Side-chain changes in a nanobody designed against a DUF4440 domain-containing protein

Target, a DUF4440 domain-containing protein from Burkholderiaceae (possibly a single domain of it): MATHLTEQEQQVLMPLEALLEGIRRRDRDAMMAQVMPEGGATIIRAGRVLHYSLRALIERPFLEGDADEQIYDPVILIDHDIAVIWASYKFFLNGALHHWGTDVVNLVCQGDGKWLIAGIADNSRT

Starting nanobody: QVQLVESGGGLVQAEGSLRLSCLVSGDIPSIDSMGWYRQAPGKQREFVARIYSSGLTLYADSVRGRFTISKDNSKKTLYLQMGSLQPEDTAVYYCRLFAPGGYWGQGTQVTVSS

The site comprised a helical face of the target (Q10, L13, M14, E17, R24, R25), strand residues including D68, Q70, I71 and F92, and loop residues including T3, L5, D73 and P74. The nanobody's CDR2 lay against the N-terminal loop, the helix and D73, while its CDR3 reached the strands. Residues were numbered sequentially along each chain, not by an antibody scheme. All structures and binding changes described here came from computation, not from experimental observation. Each design was made from, and compared with, the current lead, initially the starting nanobody.

Design 1. The binder changes G55A (CDR2) and R96T (CDR3) were made together. G55 had formed a backbone-to-backbone hydrogen bond with target T3, and R96 a salt bridge with target D68, close to the like-charged R24. The pair was predicted to be neutral and was not kept. A55 preserved the backbone bond, T96 had no stable contact, and framework R64 gained packing on target E7. Losing the salt bridge may have been offset by relief of the repulsion.

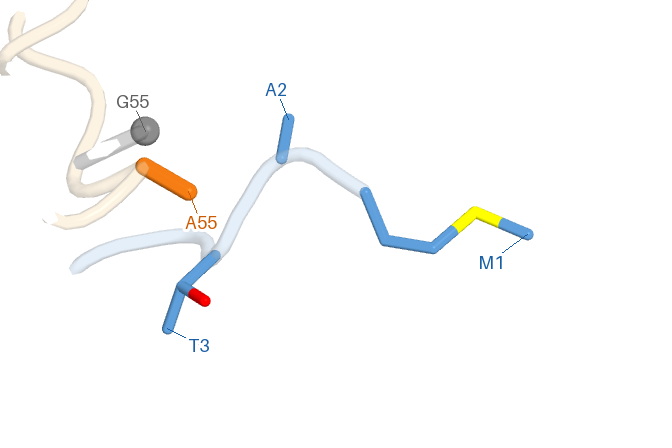
G55A is shown near target M1, A2 and T3, with the old side chain in gray, the new one in orange and target residues in blue. The close-ups each come from a single predicted structure, whose polar contacts are dashed; the description keeps to bonds found in a majority of the models.

Design 2. T57V and L58I were combined in CDR2. Binder T57 had shared a backbone hydrogen bond with target T3, while L58 had packed against Q10, L13, M14 and E17 on the target helix. Predicted affinity was lower, and both changes were dropped. The nanobody could not be placed reliably, so new contacts were unknown and neither change could be singled out.

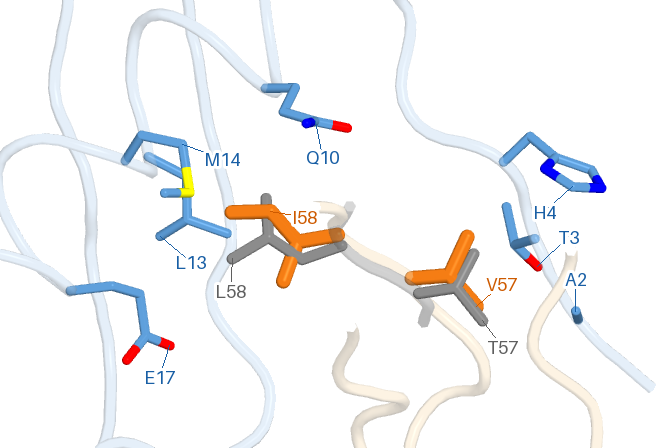
T57V and L58I are shown with target T3, Q10, L13, M14 and E17.

Design 3. L58I was made alone, at the leucine resting on target Q10, L13, M14 and E17. It was predicted to be deleterious and was discarded. Again the binding mode was uncertain. Isoleucine is as hydrophobic as leucine but branches nearer the backbone, which suggested that this helical patch was sensitive to shape.

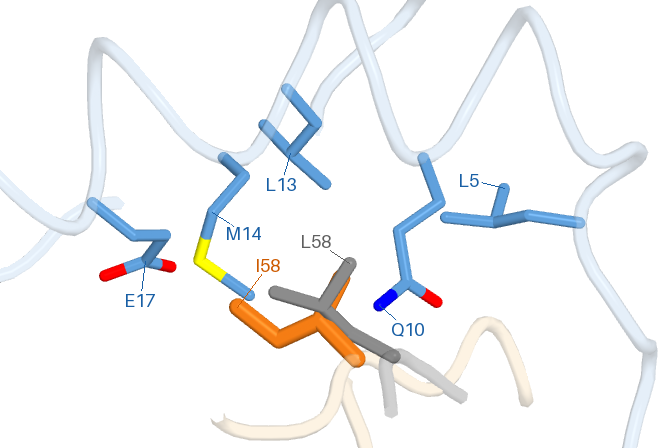
L58I is shown beside target L5, Q10, L13, M14 and E17.

Design 4. S54N was paired with L58V. Binder S54 had packed on target D73 and hydrogen-bonded to it through both side chain and backbone, and L58 had covered the helical patch. The design had lower predicted affinity than the current lead and was set aside. No dependable complex emerged. Valine, shorter and branched like isoleucine, may have fitted the helix poorly, although S54N could also have contributed.

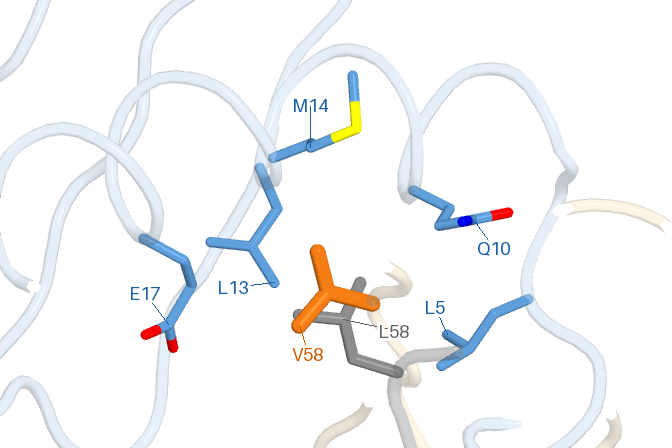
L58V is shown facing target L5, Q10, L13, M14 and E17.

Design 5. F98I replaced a CDR3 phenylalanine that had packed against target Q70. Predicted affinity was essentially unchanged, and the current lead stayed. I98 packed on the same glutamine, implying that this contact did not require an aromatic ring.

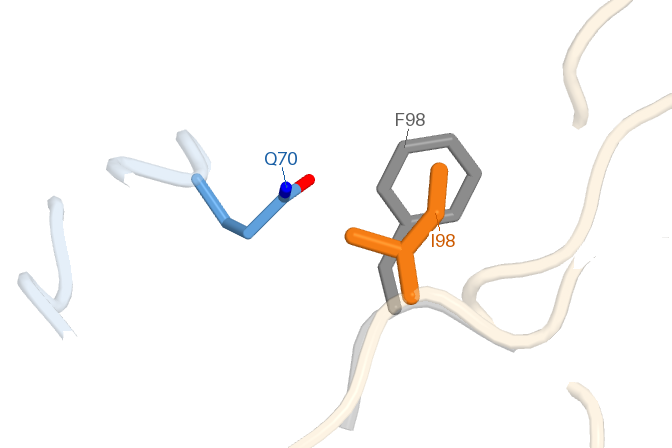
F98I is shown next to target Q70.

Design 6. D32Y altered a CDR1 aspartate that had made no persistent contact with the target. The change was predicted to be deleterious and was not retained. The nanobody's position became uncertain, and the contacts offered no explanation.

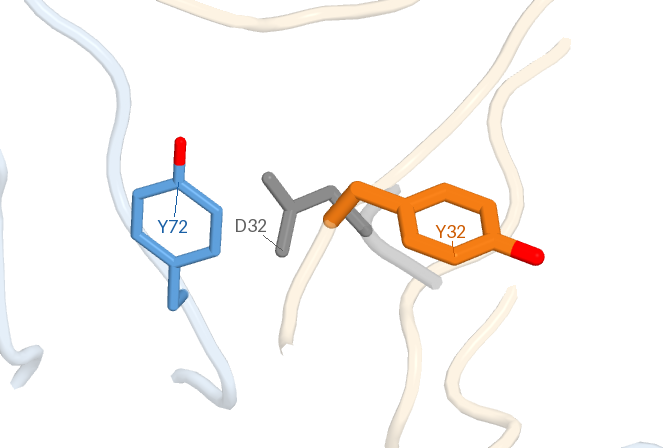
D32Y is shown near target Y72, with the variant laid onto the earlier design's pose.

Design 7. L56D was made in CDR2, where the leucine had packed on target T3, L5 and P74. Predicted affinity was far lower, and the change was rejected. No reliable arrangement was found for the complex. Aspartate would have put a short, negatively charged side chain on a largely nonpolar patch, near the acidic target residues E9 and D73, which plausibly accounted for the loss.

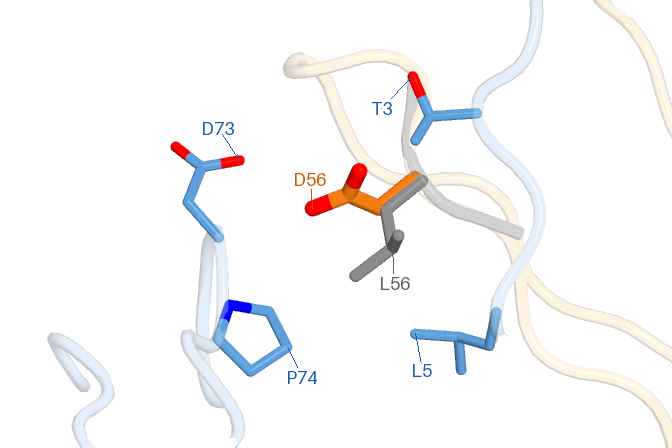
L56D is shown with target T3, L5, D73 and P74, with the variant laid onto the earlier design's pose.

Design 8. L56R was combined with G101N in CDR3. Binder L56 had contacted target T3, L5 and P74, and G101 had formed a backbone-to-backbone hydrogen bond with target G95. Together they were predicted to be neutral, and neither was adopted. R56 still packed on L5 and added a salt bridge to target E9, whereas N101 only grazed F92, G95 and A96. Elsewhere, binder R64 gained packing on E7, but the G55 bond to T3 and the P100 contact with F92 disappeared. Unlike aspartate, arginine offered a long aliphatic stem and a complementary charge, which may have balanced those losses.

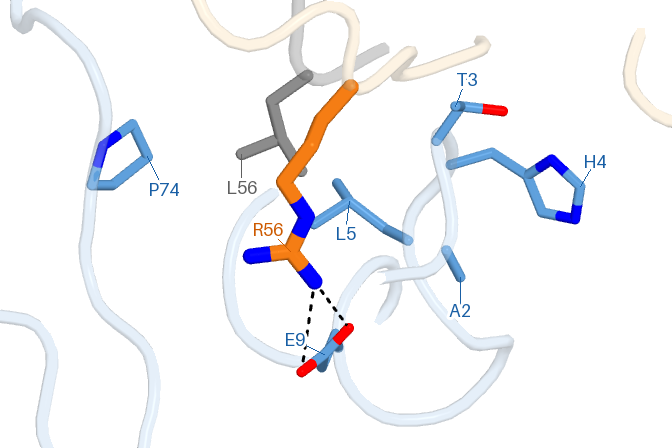
L56R is shown among target T3, L5, E9 and P74.

Design 9. S33N (CDR1) and F98Y (CDR3) were introduced together. Binder S33 had lacked a stable contact, and F98 had packed on target Q70. The pair was predicted to be beneficial, and this design became the current lead. N33 packed on target Y72, Y98 remained on Q70, and R64 gained packing on E7. Binder R45 lost its hydrogen bond to R25, R50 its bond to Q70, and L56 its packing on P74. The longer asparagine may have helped by reaching Y72, but its effect was not separated from that of F98Y.

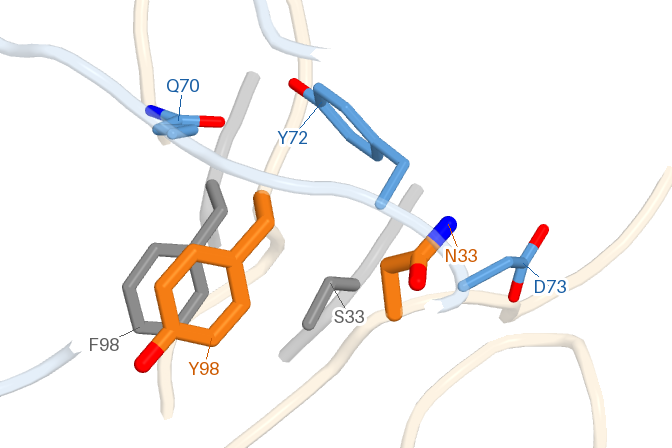
S33N and F98Y are shown with target Q70, Y72 and D73.

Design 10. Y52I (CDR2) was paired with G101R (CDR3). Binder Y52 had packed on target L13 and P74 and hydrogen-bonded to E17, while G101 had bonded to the backbone of G95. The combination was predicted to be strongly deleterious and was abandoned. Its binding mode could not be resolved. Isoleucine lacks both the ring and the hydroxyl of tyrosine, a likely cost, though arginine might also have disturbed CDR3.

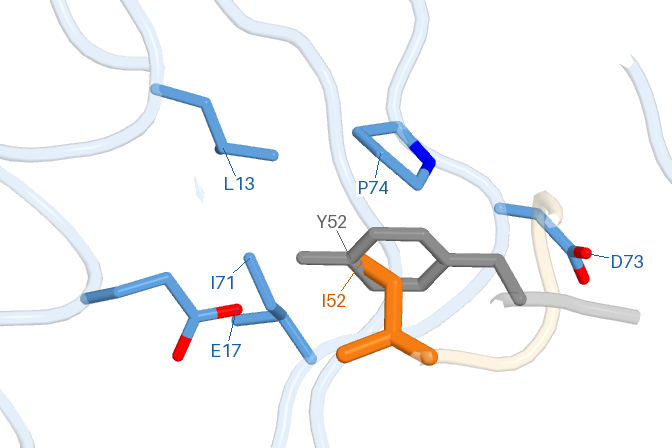
Y52I is shown with target L13, E17, I71, D73 and P74.

Design 11. G55Y and A99Y were made in CDR2 and CDR3, respectively. Binder G55 had bonded to the backbone of target T3, and A99 had only brushed Q70, Y72 and F92. Predicted affinity fell below that of the current lead, which was kept. Y55 packed on T3 in place of the hydrogen bond, and Y99 made only marginal contact with Y72 and K90. Since alanine at 55 had preserved the bond, the much larger ring may have displaced the backbone, but either tyrosine could have been responsible.

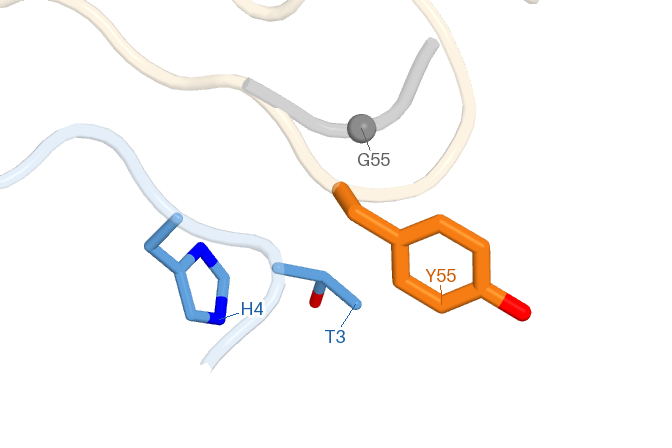
G55Y is shown beside target T3 and H4.

Design 12. P100G replaced a CDR3 proline that had packed on target F92. Predicted affinity was higher, and the design took over as the current lead. G100 formed a backbone hydrogen bond to target Q70. Glycine supplies the amide hydrogen that proline lacks and allows more backbone conformations, either of which could have let the loop engage Q70.

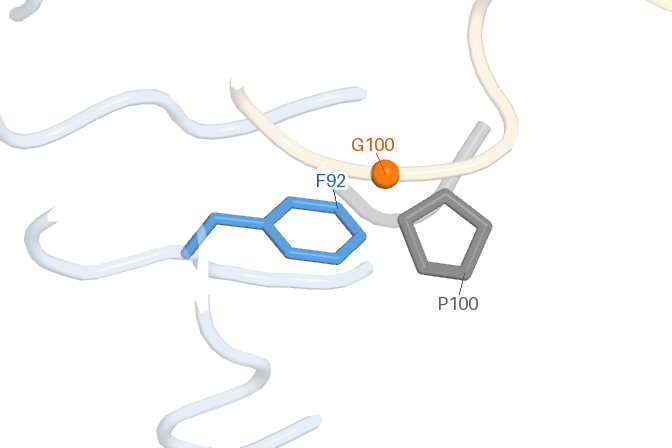
P100G is shown near target F92.

Design 13. Y52R and G55L were combined in CDR2. Binder Y52 had contacted target L13, P74 and E17, and G55 had held the backbone of T3. The design was predicted to have much lower affinity and was not pursued. It gave no trustworthy complex. Arginine could in principle pair with E17, but probably could not reproduce the ring's packing, and leucine at 55 may have added crowding.

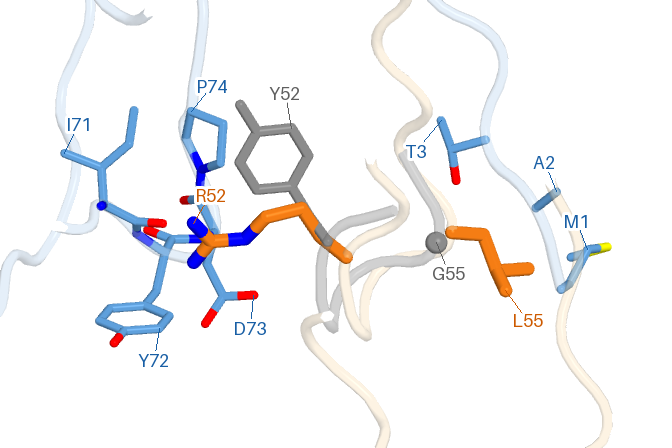
Y52R and G55L are shown with target T3, I71, D73 and P74, with the variant laid onto the earlier design's pose.

Design 14. L58Y was made at the binder leucine lying on target Q10, L13, M14 and E17. It was predicted to be strongly deleterious, so leucine was retained. Y58 touched the same residues, but framework F47 lost its packing on M14 and G100 lost its bond to Q70. The larger ring probably shifted the nanobody on the target. Together with the isoleucine and valine designs, this pointed to a close fit around leucine.

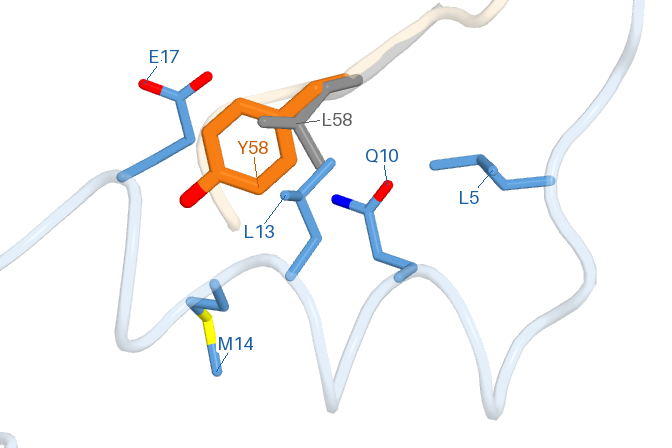
L58Y is shown against target L5, Q10, L13, M14 and E17.

Design 15. Y52H was made alone, at the tyrosine that had packed on target L13 and P74 and bonded to E17. Predicted affinity dropped sharply, and the current lead stood. The nanobody's placement was again in doubt. Histidine is aromatic and can form hydrogen bonds, but is shorter and more polar. Like isoleucine and arginine, it probably could not cover the nonpolar surface and reach E17 at once.

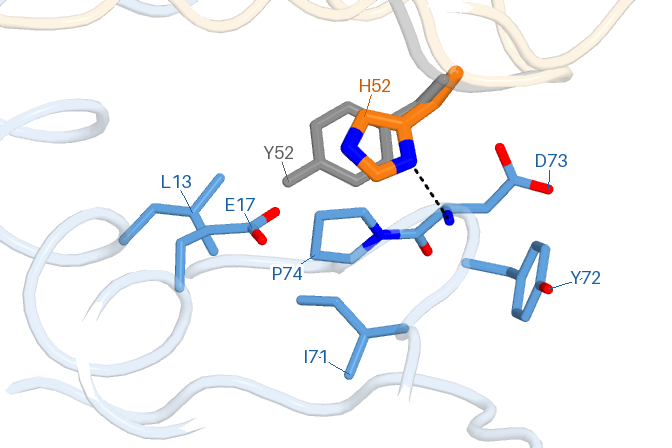
Y52H is shown with target L13, E17, I71 and P74.

Design 16. G100N and G102F were introduced in CDR3. Binder G100 had bonded through its backbone to target Q70, and G102 had made no lasting contact. These changes were predicted to be highly deleterious and were dropped. N100 lost the bond and barely reached K90 and F92, while F102 packed on F92 and G95. The added packing apparently did not compensate for the lost bond or reduced loop flexibility, although the changes were not tested separately.

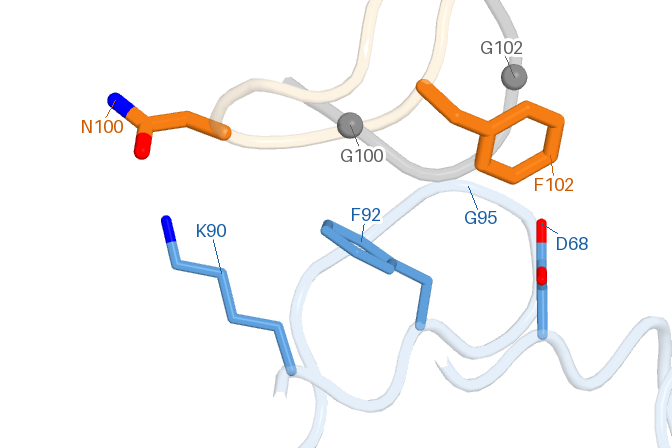
G100N and G102F are shown with target D68, K90, F92 and G95.

Design 17. L56I was paired with A99G. In the current lead, binder L56 had packed on target T3, L5 and P74, and A99 had lightly touched Q70. The pair was predicted to be beneficial, and both changes were carried forward. I56 packed only on L5, while G99 formed backbone hydrogen bonds to target Q70 and Y72. Removing the methyl group may have let CDR3 settle closer to the strand, but neither change was isolated.

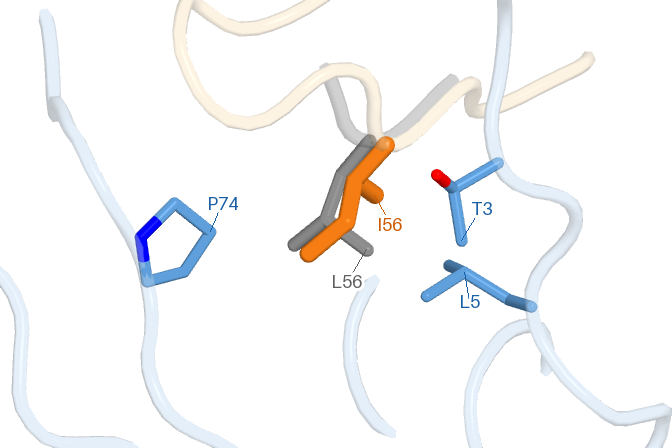
L56I is shown beside target T3, L5 and P74.

Design 17 was the best overall, carrying S33N, L56I, F98Y, A99G and P100G. Its predicted affinity was far higher than that of the starting nanobody, and its interface was modelled with confidence.

Final nanobody: QVQLVESGGGLVQAEGSLRLSCLVSGDIPSIDNMGWYRQAPGKQREFVARIYSSGITLYADSVRGRFTISKDNSKKTLYLQMGSLQPEDTAVYYCRLYGGGGYWGQGTQVTVSS

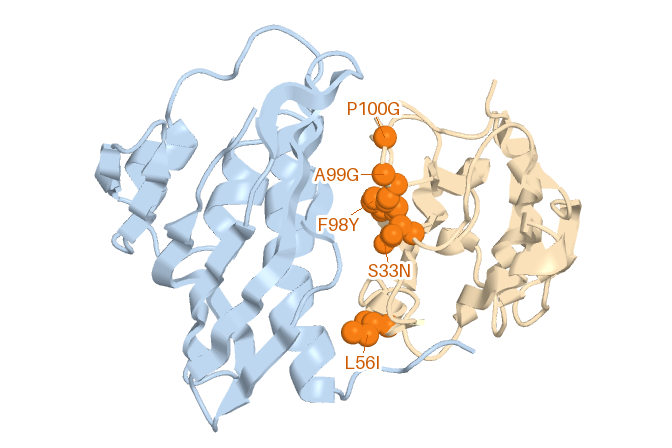
The whole final complex is shown with the target in pale blue, the binder in pale orange and the side chains that differ from the start as orange spheres.

For this target, the predictions favored a closely fitted CDR2: tyrosine at binder position 52, spanning target L13, P74 and E17, and leucine at 58 on the helix. Around these, binder F47 packed on M14, R50 paired with E17, S53 bonded to D73 and R64 paired with E7. Position 55 appeared to suit a small residue that preserved the backbone bond to T3, and position 56 a side chain able to pack on L5. Along the target strand, the predictions favored glycines at binder 99 and 100, whose backbones bonded to Q70 and, for G99, Y72. Asparagine at 33 and tyrosine at 98 were favored as a pair, although 98 also tolerated isoleucine. The predictions argued against replacing Y52 or L58, even with similar residues, and against aspartate at 56 or tyrosine at 32. Bulkier side chains at 55, 99, 100 and 102 also appeared unfavorable, though that evidence came only from paired changes.